# Mutating a nanobody against MopA

The target is the bacterial molybdenum-pterin-binding protein MopA.

Target sequence: MKISARNMLKCKVESLTPGAVNEEVVLKLSNGAKITSIITKNSALNLNLKPNDEVFAIIKSSSIMFGLGELKISARNVLKGKIVSIKKGEVNAEVCLDLGDGKIITGIITLNSVKKLDLKVGDGASAIIKSSEVMVGVE

Starting nanobody, numbered sequentially along the chain: QLQLVESGGGLVQAGGSMRLSCAASGFDAEFIVGWHRQAPGKQRELVAKIAGTSKDYDDSVKGRFTISRDNTKNTVYLQMNSLKVEDTAVYYCAAKVVEANRLKTYWGQGTQVTVSS

Folding the sequences together gives this model.
Amino acid sequence: MKISARNMLKCKVESLTPGAVNEEVVLKLSNGAKITSIITKNSALNLNLKPNDEVFAIIKSSSIMFGLGELKISARNVLKGKIVSIKKGEVNAEVCLDLGDGKIITGIITLNSVKKLDLKVGDGASAIIKSSEVMVGVE
Amino acid sequence: QLQLVESGGGLVQAGGSMRLSCAASGFDAEFIVGWHRQAPGKQRELVAKIAGTSKDYDDSVKGRFTISRDNTKNTVYLQMNSLKVEDTAVYYCAAKVVEANRLKTYWGQGTQVTVSS
């Protein structure tokens, strides 16, 4: 099991909203799902981000939480999908969620979390990610 | 490396029963497994799939076929009852596996099922 695995999701910049010290960047996946990232103004300047730029949303697997059912949570990233793989290690599990069209997001959570949520391959589930845990990369 | 090997096919009379097996090697995660079939002159079609405890069947086989999994043997089964001549086909096992953050399908070699009237 990889302990530093990353998710790299190809997106387009939809909008940028400047704040006092940070910039909110809304990214759009090809399946229409949106991901919000909060980065520093210096990062936004260095990357020269503009609407319609092709970018990557970069998310550590350890930063992903999972939820079941309909969730009412304040402005955070909630990416709905179907669990397509669970690989159990000794203390952790790697859970893979298909967001549509084979676009995979992988989270690493504790075995206790898998048991408490009763996560199963085939279940509908949501990946929950803080906006501050989403990095933006350009290539 | 993941490999899928089907077995259990053969000749059976209409109304009879048969069990197909799909043995998986290199199996270190739980993933979606399905059975497909291809009759002569027809396109390959999904027959049944199993994902965790969830099972889905094509309407043409509901109530007659049962998919199941034995994790101790890393084997997925398709129990086929009340077989009809139209069930004659090559049956393929398929697994959907995540590789390099992409969903990839692995196929077995297929096993022939022939239902005689």

The structures and binding effects described here are plausible, but all are computed rather than measured.

## 1. A29->G + E30->D + T53->D

In the nanobody's CDR1, A29 rests against target K87, while E30 shares a backbone hydrogen bond with target I86 and contacts V121. In CDR2, T53 grazes target K120. When these mutations are introduced, predicted binding improves, and the variant becomes the parent sequence.

D30 keeps the glutamate's contacts, G29 only brushes the target, and neighboring D28 loses its salt bridge to target K87. D53 lies against target K120 and pairs with its positive charge, a plausible but unisolated source of the gain.

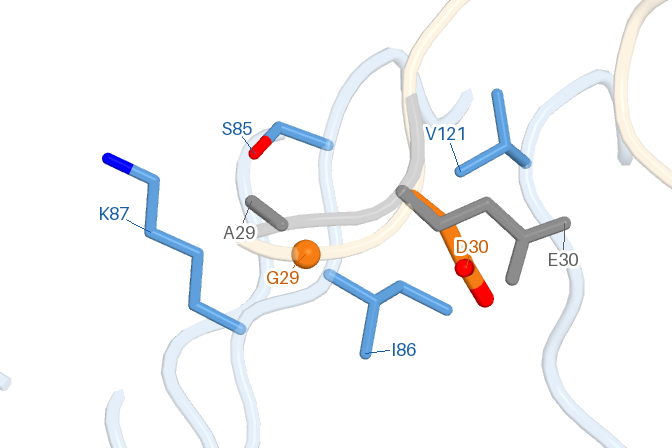
E30->D and A29->G near target S85, I86, K87 and V121, with old side chains gray, new ones orange and target residues blue. Only one of the repeated predictions is pictured each time, with dashes for its possible hydrogen bonds; the discussion ignores those that don't recur across predictions.

## 2. D28->T + S54->K

D28 in CDR1 leans on target K87, and S54 in CDR2 has no lasting contact. Think of this pair as an upgrade to predicted binding; both mutations are kept.

T28 skims target K87, and K54 skims target G122. These faint contacts do not explain the gain.

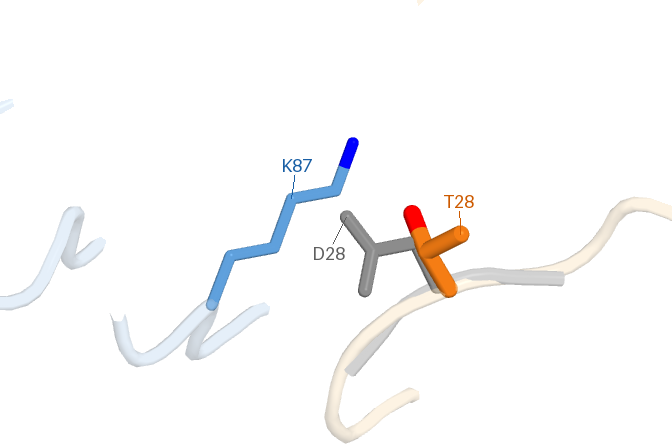
D28->T beside target K87.

## 3. A51->F + N101->S + L103->Q

A51 in CDR2 sits against target V121. In CDR3, N101 hydrogen-bonds to the backbone of target R6, and L103 contacts target V84. The mutations appear to impair modelled binding severely, so the parent sequence stays.

No reliable bound arrangement emerges. Phenylalanine may crowd the alanine's site, and polar glutamine may suit target V84 poorly.

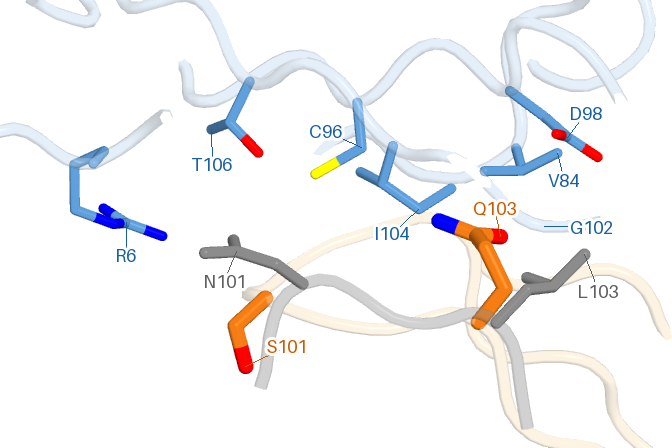
L103->Q and N101->S, overlaid on the parent's pose, with target R6, V84, C96, D98, G102, I104 and T106.

## 4. D30->G + L103->V

D30 bonds to the backbone of target I86 and touches V121, while L103 meets target V84. When this pair enters the parent sequence, predicted binding is greatly weakened, and the variant is dropped.

Its placement on the target is uncertain. Glycine could loosen CDR1, and valine, though hydrophobic, may lack leucine's reach.

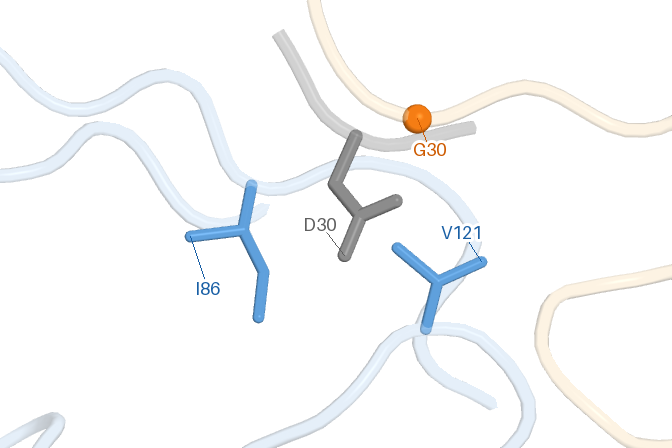
D30->G with target I86 and V121.

## 5. D56->E + N101->G

D56 in CDR2 makes no steady contact, and N101 bonds to the backbone of target R6. Think of these mutations as a step up in computed binding; both carry forward.

E56 also stays unengaged, while G101 gives up the hydrogen bond and brushes target G102 and I104. In this new parent, L103 contacts both of those residues as well as target V84, and K54 forms a salt bridge with target D123. Glycine may let CDR3 settle more comfortably, although E56 could also contribute.

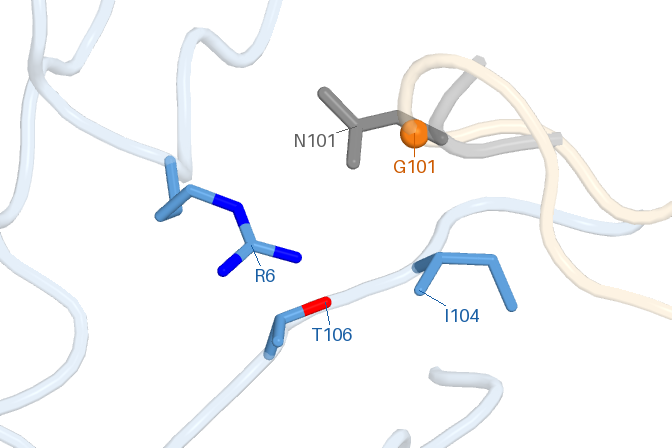
N101->G with target R6, I104 and T106.

## 6. D30->E + G52->T + L103->K

D30 and CDR2's G52 make backbone hydrogen bonds with target I86 and V121, respectively. L103 nestles against target V84, G102 and I104. The combination appears to weaken predicted binding sharply and is not kept.

Both backbone bonds survive, T52 adds contact with target K120, and K103 pairs with target D98. However, E30 leaves target V121, and K103 leaves target V84 and G102. The new charge pair probably cannot repay the lost nonpolar contact.

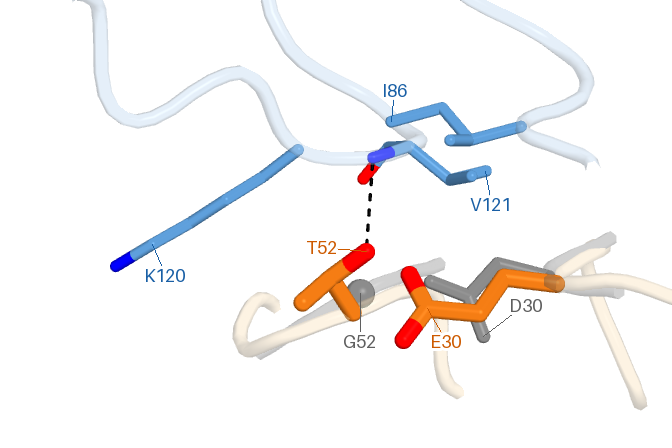
D30->E and G52->T with target I86, K120 and V121.

## 7. F31->W + L103->F

F31 in CDR1 lightly touches target V84 and V121, and L103 covers target V84, G102 and I104. With both mutations introduced, modelled binding is much weaker, and the parent sequence stands.

W31 remains peripheral, while F103 meets target V84, D98 and I104. CDR1 even gains contacts, including a backbone bond between T28 and target K88. The contacts do not account for the loss, though larger rings may fit awkwardly.

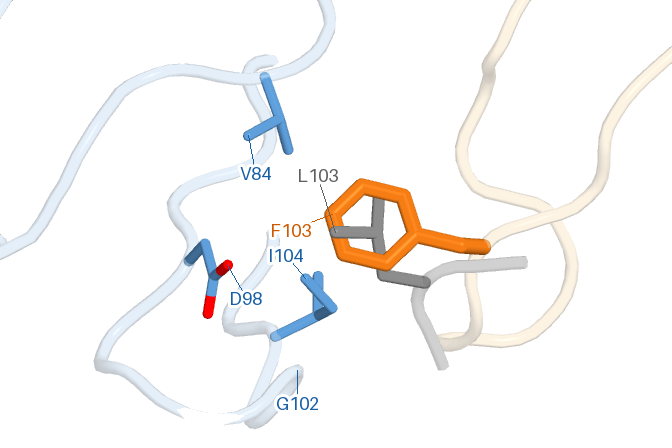
L103->F with target V84, D98, G102 and I104.

## 8. A51->V + G101->V

A51 contacts target V121, and G101 grazes target G102 and I104. Think of this pair as a major downgrade to predicted binding; neither mutation is retained.

V51 still meets target V121, and V101 gains contact with target L9 and a backbone bond to I104. Yet K54 loses its salt bridge to target D123, suggesting that branched side chains shift the loops at a cost.

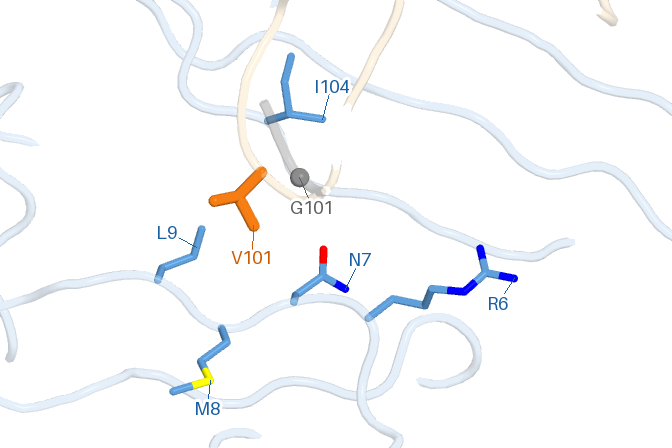
G101->V with target R6, N7, M8, L9 and I104.

## 9. D30->E + F31->Y + D53->T

D30 engages target I86 and V121, F31 skims target V84 and V121, and D53 pairs with target K120. These mutations appear to impair computed binding and are set aside.

E30 preserves the aspartate's contacts and adds a salt bridge to target K88, while Y31 stays marginal. T53 loses the bridge to target K120, a likely liability that agrees with variant 1.

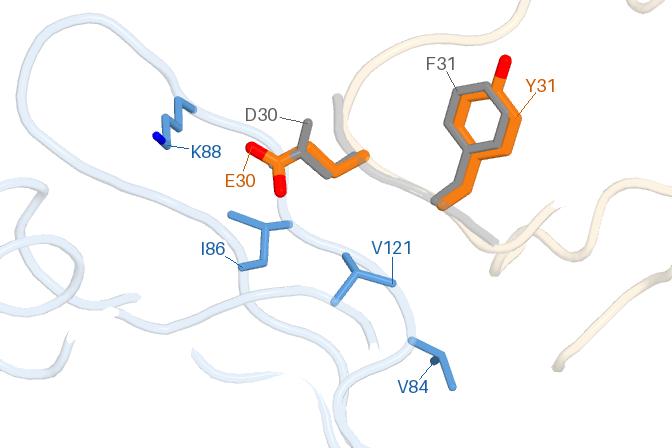
D30->E and F31->Y with target V84, I86, K88 and V121.

## 10. D30->E + K54->R

D30 meets target I86 and V121, and K54 pairs with target D123. When these charge-preserving mutations are introduced, predicted binding falls steeply, leaving the parent sequence in place.

R54 keeps the salt bridge and adds a hydrogen bond to the backbone of target G122. E30 holds its backbone bond but leaves target V121, as in variant 6. Size and shape seem to matter beyond charge, though either mutation could be responsible.

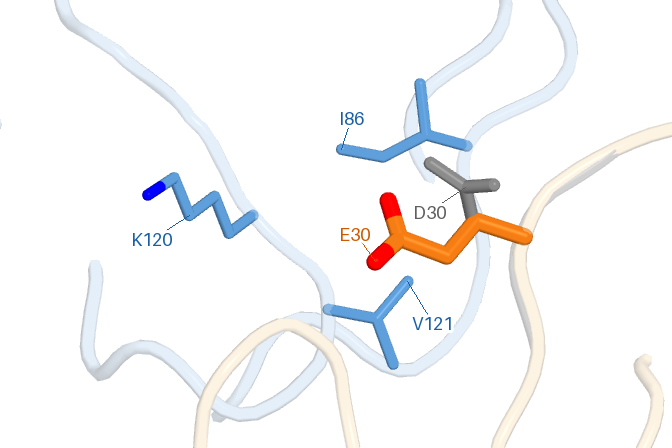
D30->E with target I86, K120 and V121.

## 11. D30->L + R102->Q

D30 sits by target I86 and V121, while R102 in CDR3 brushes target G102 and I104. Think of this variant as a downgrade to modelled binding; it is not carried forward.

L30 keeps the backbone bond and leans on target I86 instead of V121. Q102 only grazes target I104. A hydrophobic side chain may be no substitute for the short aspartate, although losing arginine could also matter.

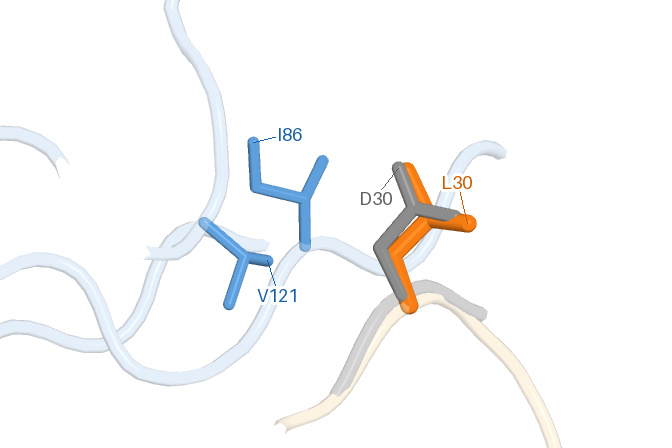
D30->L with target I86 and V121.

## 12. T28->E + A51->L + V98->Y

T28 skims target K87, A51 contacts target V121, and V98 in CDR3 rests on target C96 and I104. The mutations appear to damage predicted binding heavily and are discarded.

The nanobody has no dependable placement. Enlarging two small residues that already touch the target may overfill the interface.

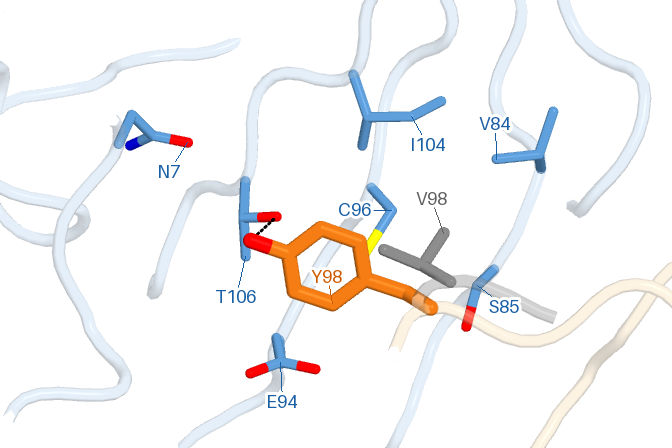
V98->Y with target N7, V84, S85, E94, C96, I104 and T106.

## 13. G29->E + L103->Q

G29 lightly touches target I86 and K87, and L103 lies on target V84, G102 and I104. When both are mutated, binding is predicted to be far weaker, so the parent sequence remains.

The bound geometry is unresolved. As in variant 3, glutamine may be too polar for the leucine's patch, but replacing glycine could also strain CDR1.

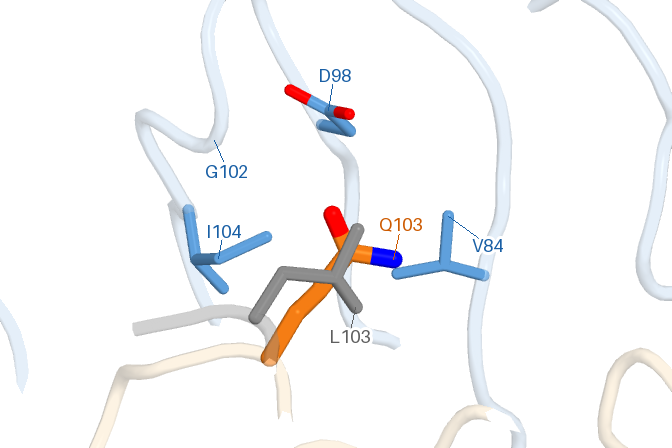
L103->Q with target V84, D98, G102 and I104.

## 14. D30->L + V98->F

D30 contacts target I86 and V121, and V98 contacts target C96 and I104. Think of this pair as a large setback for computed binding; it is dropped.

No trustworthy complex is obtained. Variant 11 also carries L30 and suffers less, which hints that an aromatic ring is too bulky at position 98.

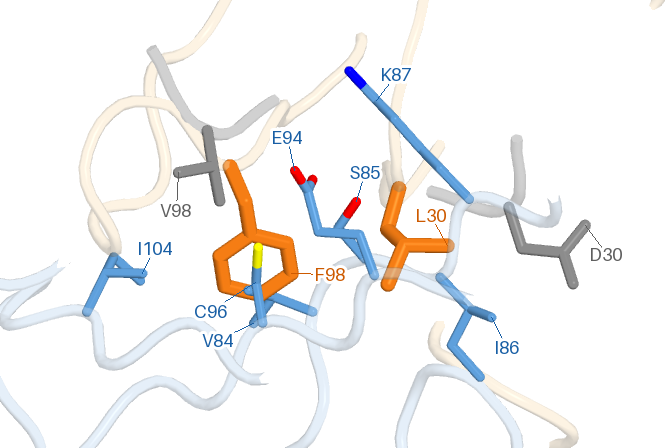
V98->F and D30->L, overlaid on the parent's pose, with target V84, S85, I86, K87, E94, C96 and I104.

## 15. I32->V + G52->D + R102->N

I32 in CDR1 spans target V84 and V121, G52 bonds to the backbone of target V121, and R102 grazes target G102 and I104. These mutations appear to reduce predicted binding and are not adopted.

The shorter V32 scarcely reaches either valine, and N102 stays peripheral. D52 gains a salt bridge to target K120 but loses the backbone bond. Looser packing and the missing bond probably outweigh the added attraction.

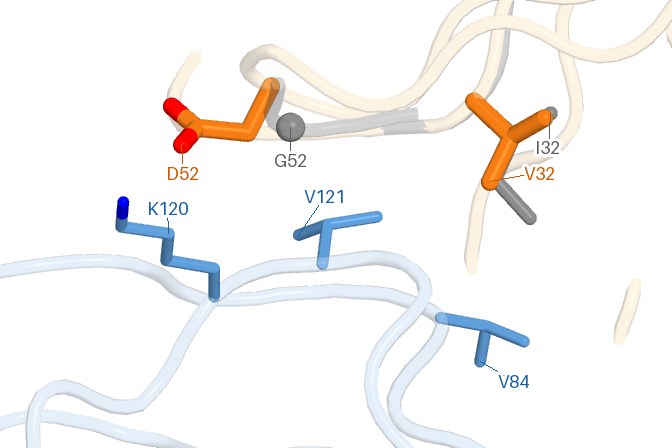
I32->V and G52->D with target V84, K120 and V121.

## What MopA wants from a binder

The best design is variant 5, which carries D28->T + A29->G + E30->D + T53->D + S54->K + D56->E + N101->G. Its predicted binding is far better than the starting nanobody's, with moderate confidence in the modelled interface.

Final sequence: QLQLVESGGGLVQAGGSMRLSCAASGFTGDFIVGWHRQAPGKQRELVAKIAGDKKEYDDSVKGRFTISRDNTKNTVYLQMNSLKVEDTAVYYCAAKVVEAGRLKTYWGQGTQVTVSS

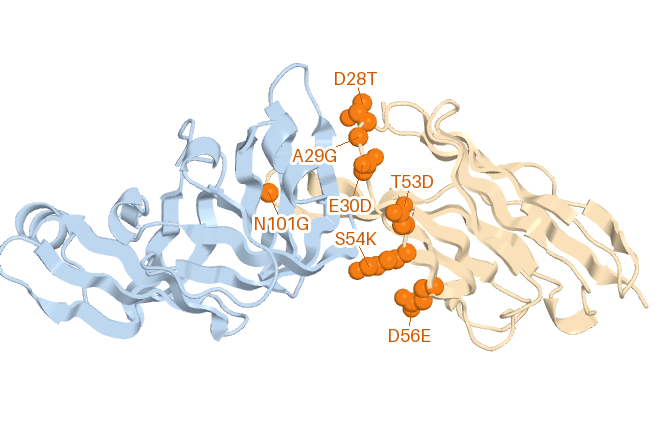
The final complex, with the target pale blue, the nanobody pale orange and side chains that differ from the start as orange spheres.

The predictions favor a closely fitted aliphatic core: nanobody I32 and A51 against target V121, I32 and L103 against target V84, and V98 and L103 against target I104. Backbone hydrogen bonds join D30 to target I86 and G52 to target V121. Beside these, an acidic side chain at nanobody position 53 complements target K120, and lysine at 54 complements target D123. Nanobody K49 lies near target K82, a possible repulsion left untested.

Because the mutations always come in groups, individual preferences remain inferences. Still, the predictions favor keeping aspartate at nanobody position 30, leucine at 103 and glycine at 52 and 101. They argue against enlarging positions 51 and 98, shortening 32, or trading nonpolar packing and backbone bonds for an extra salt bridge.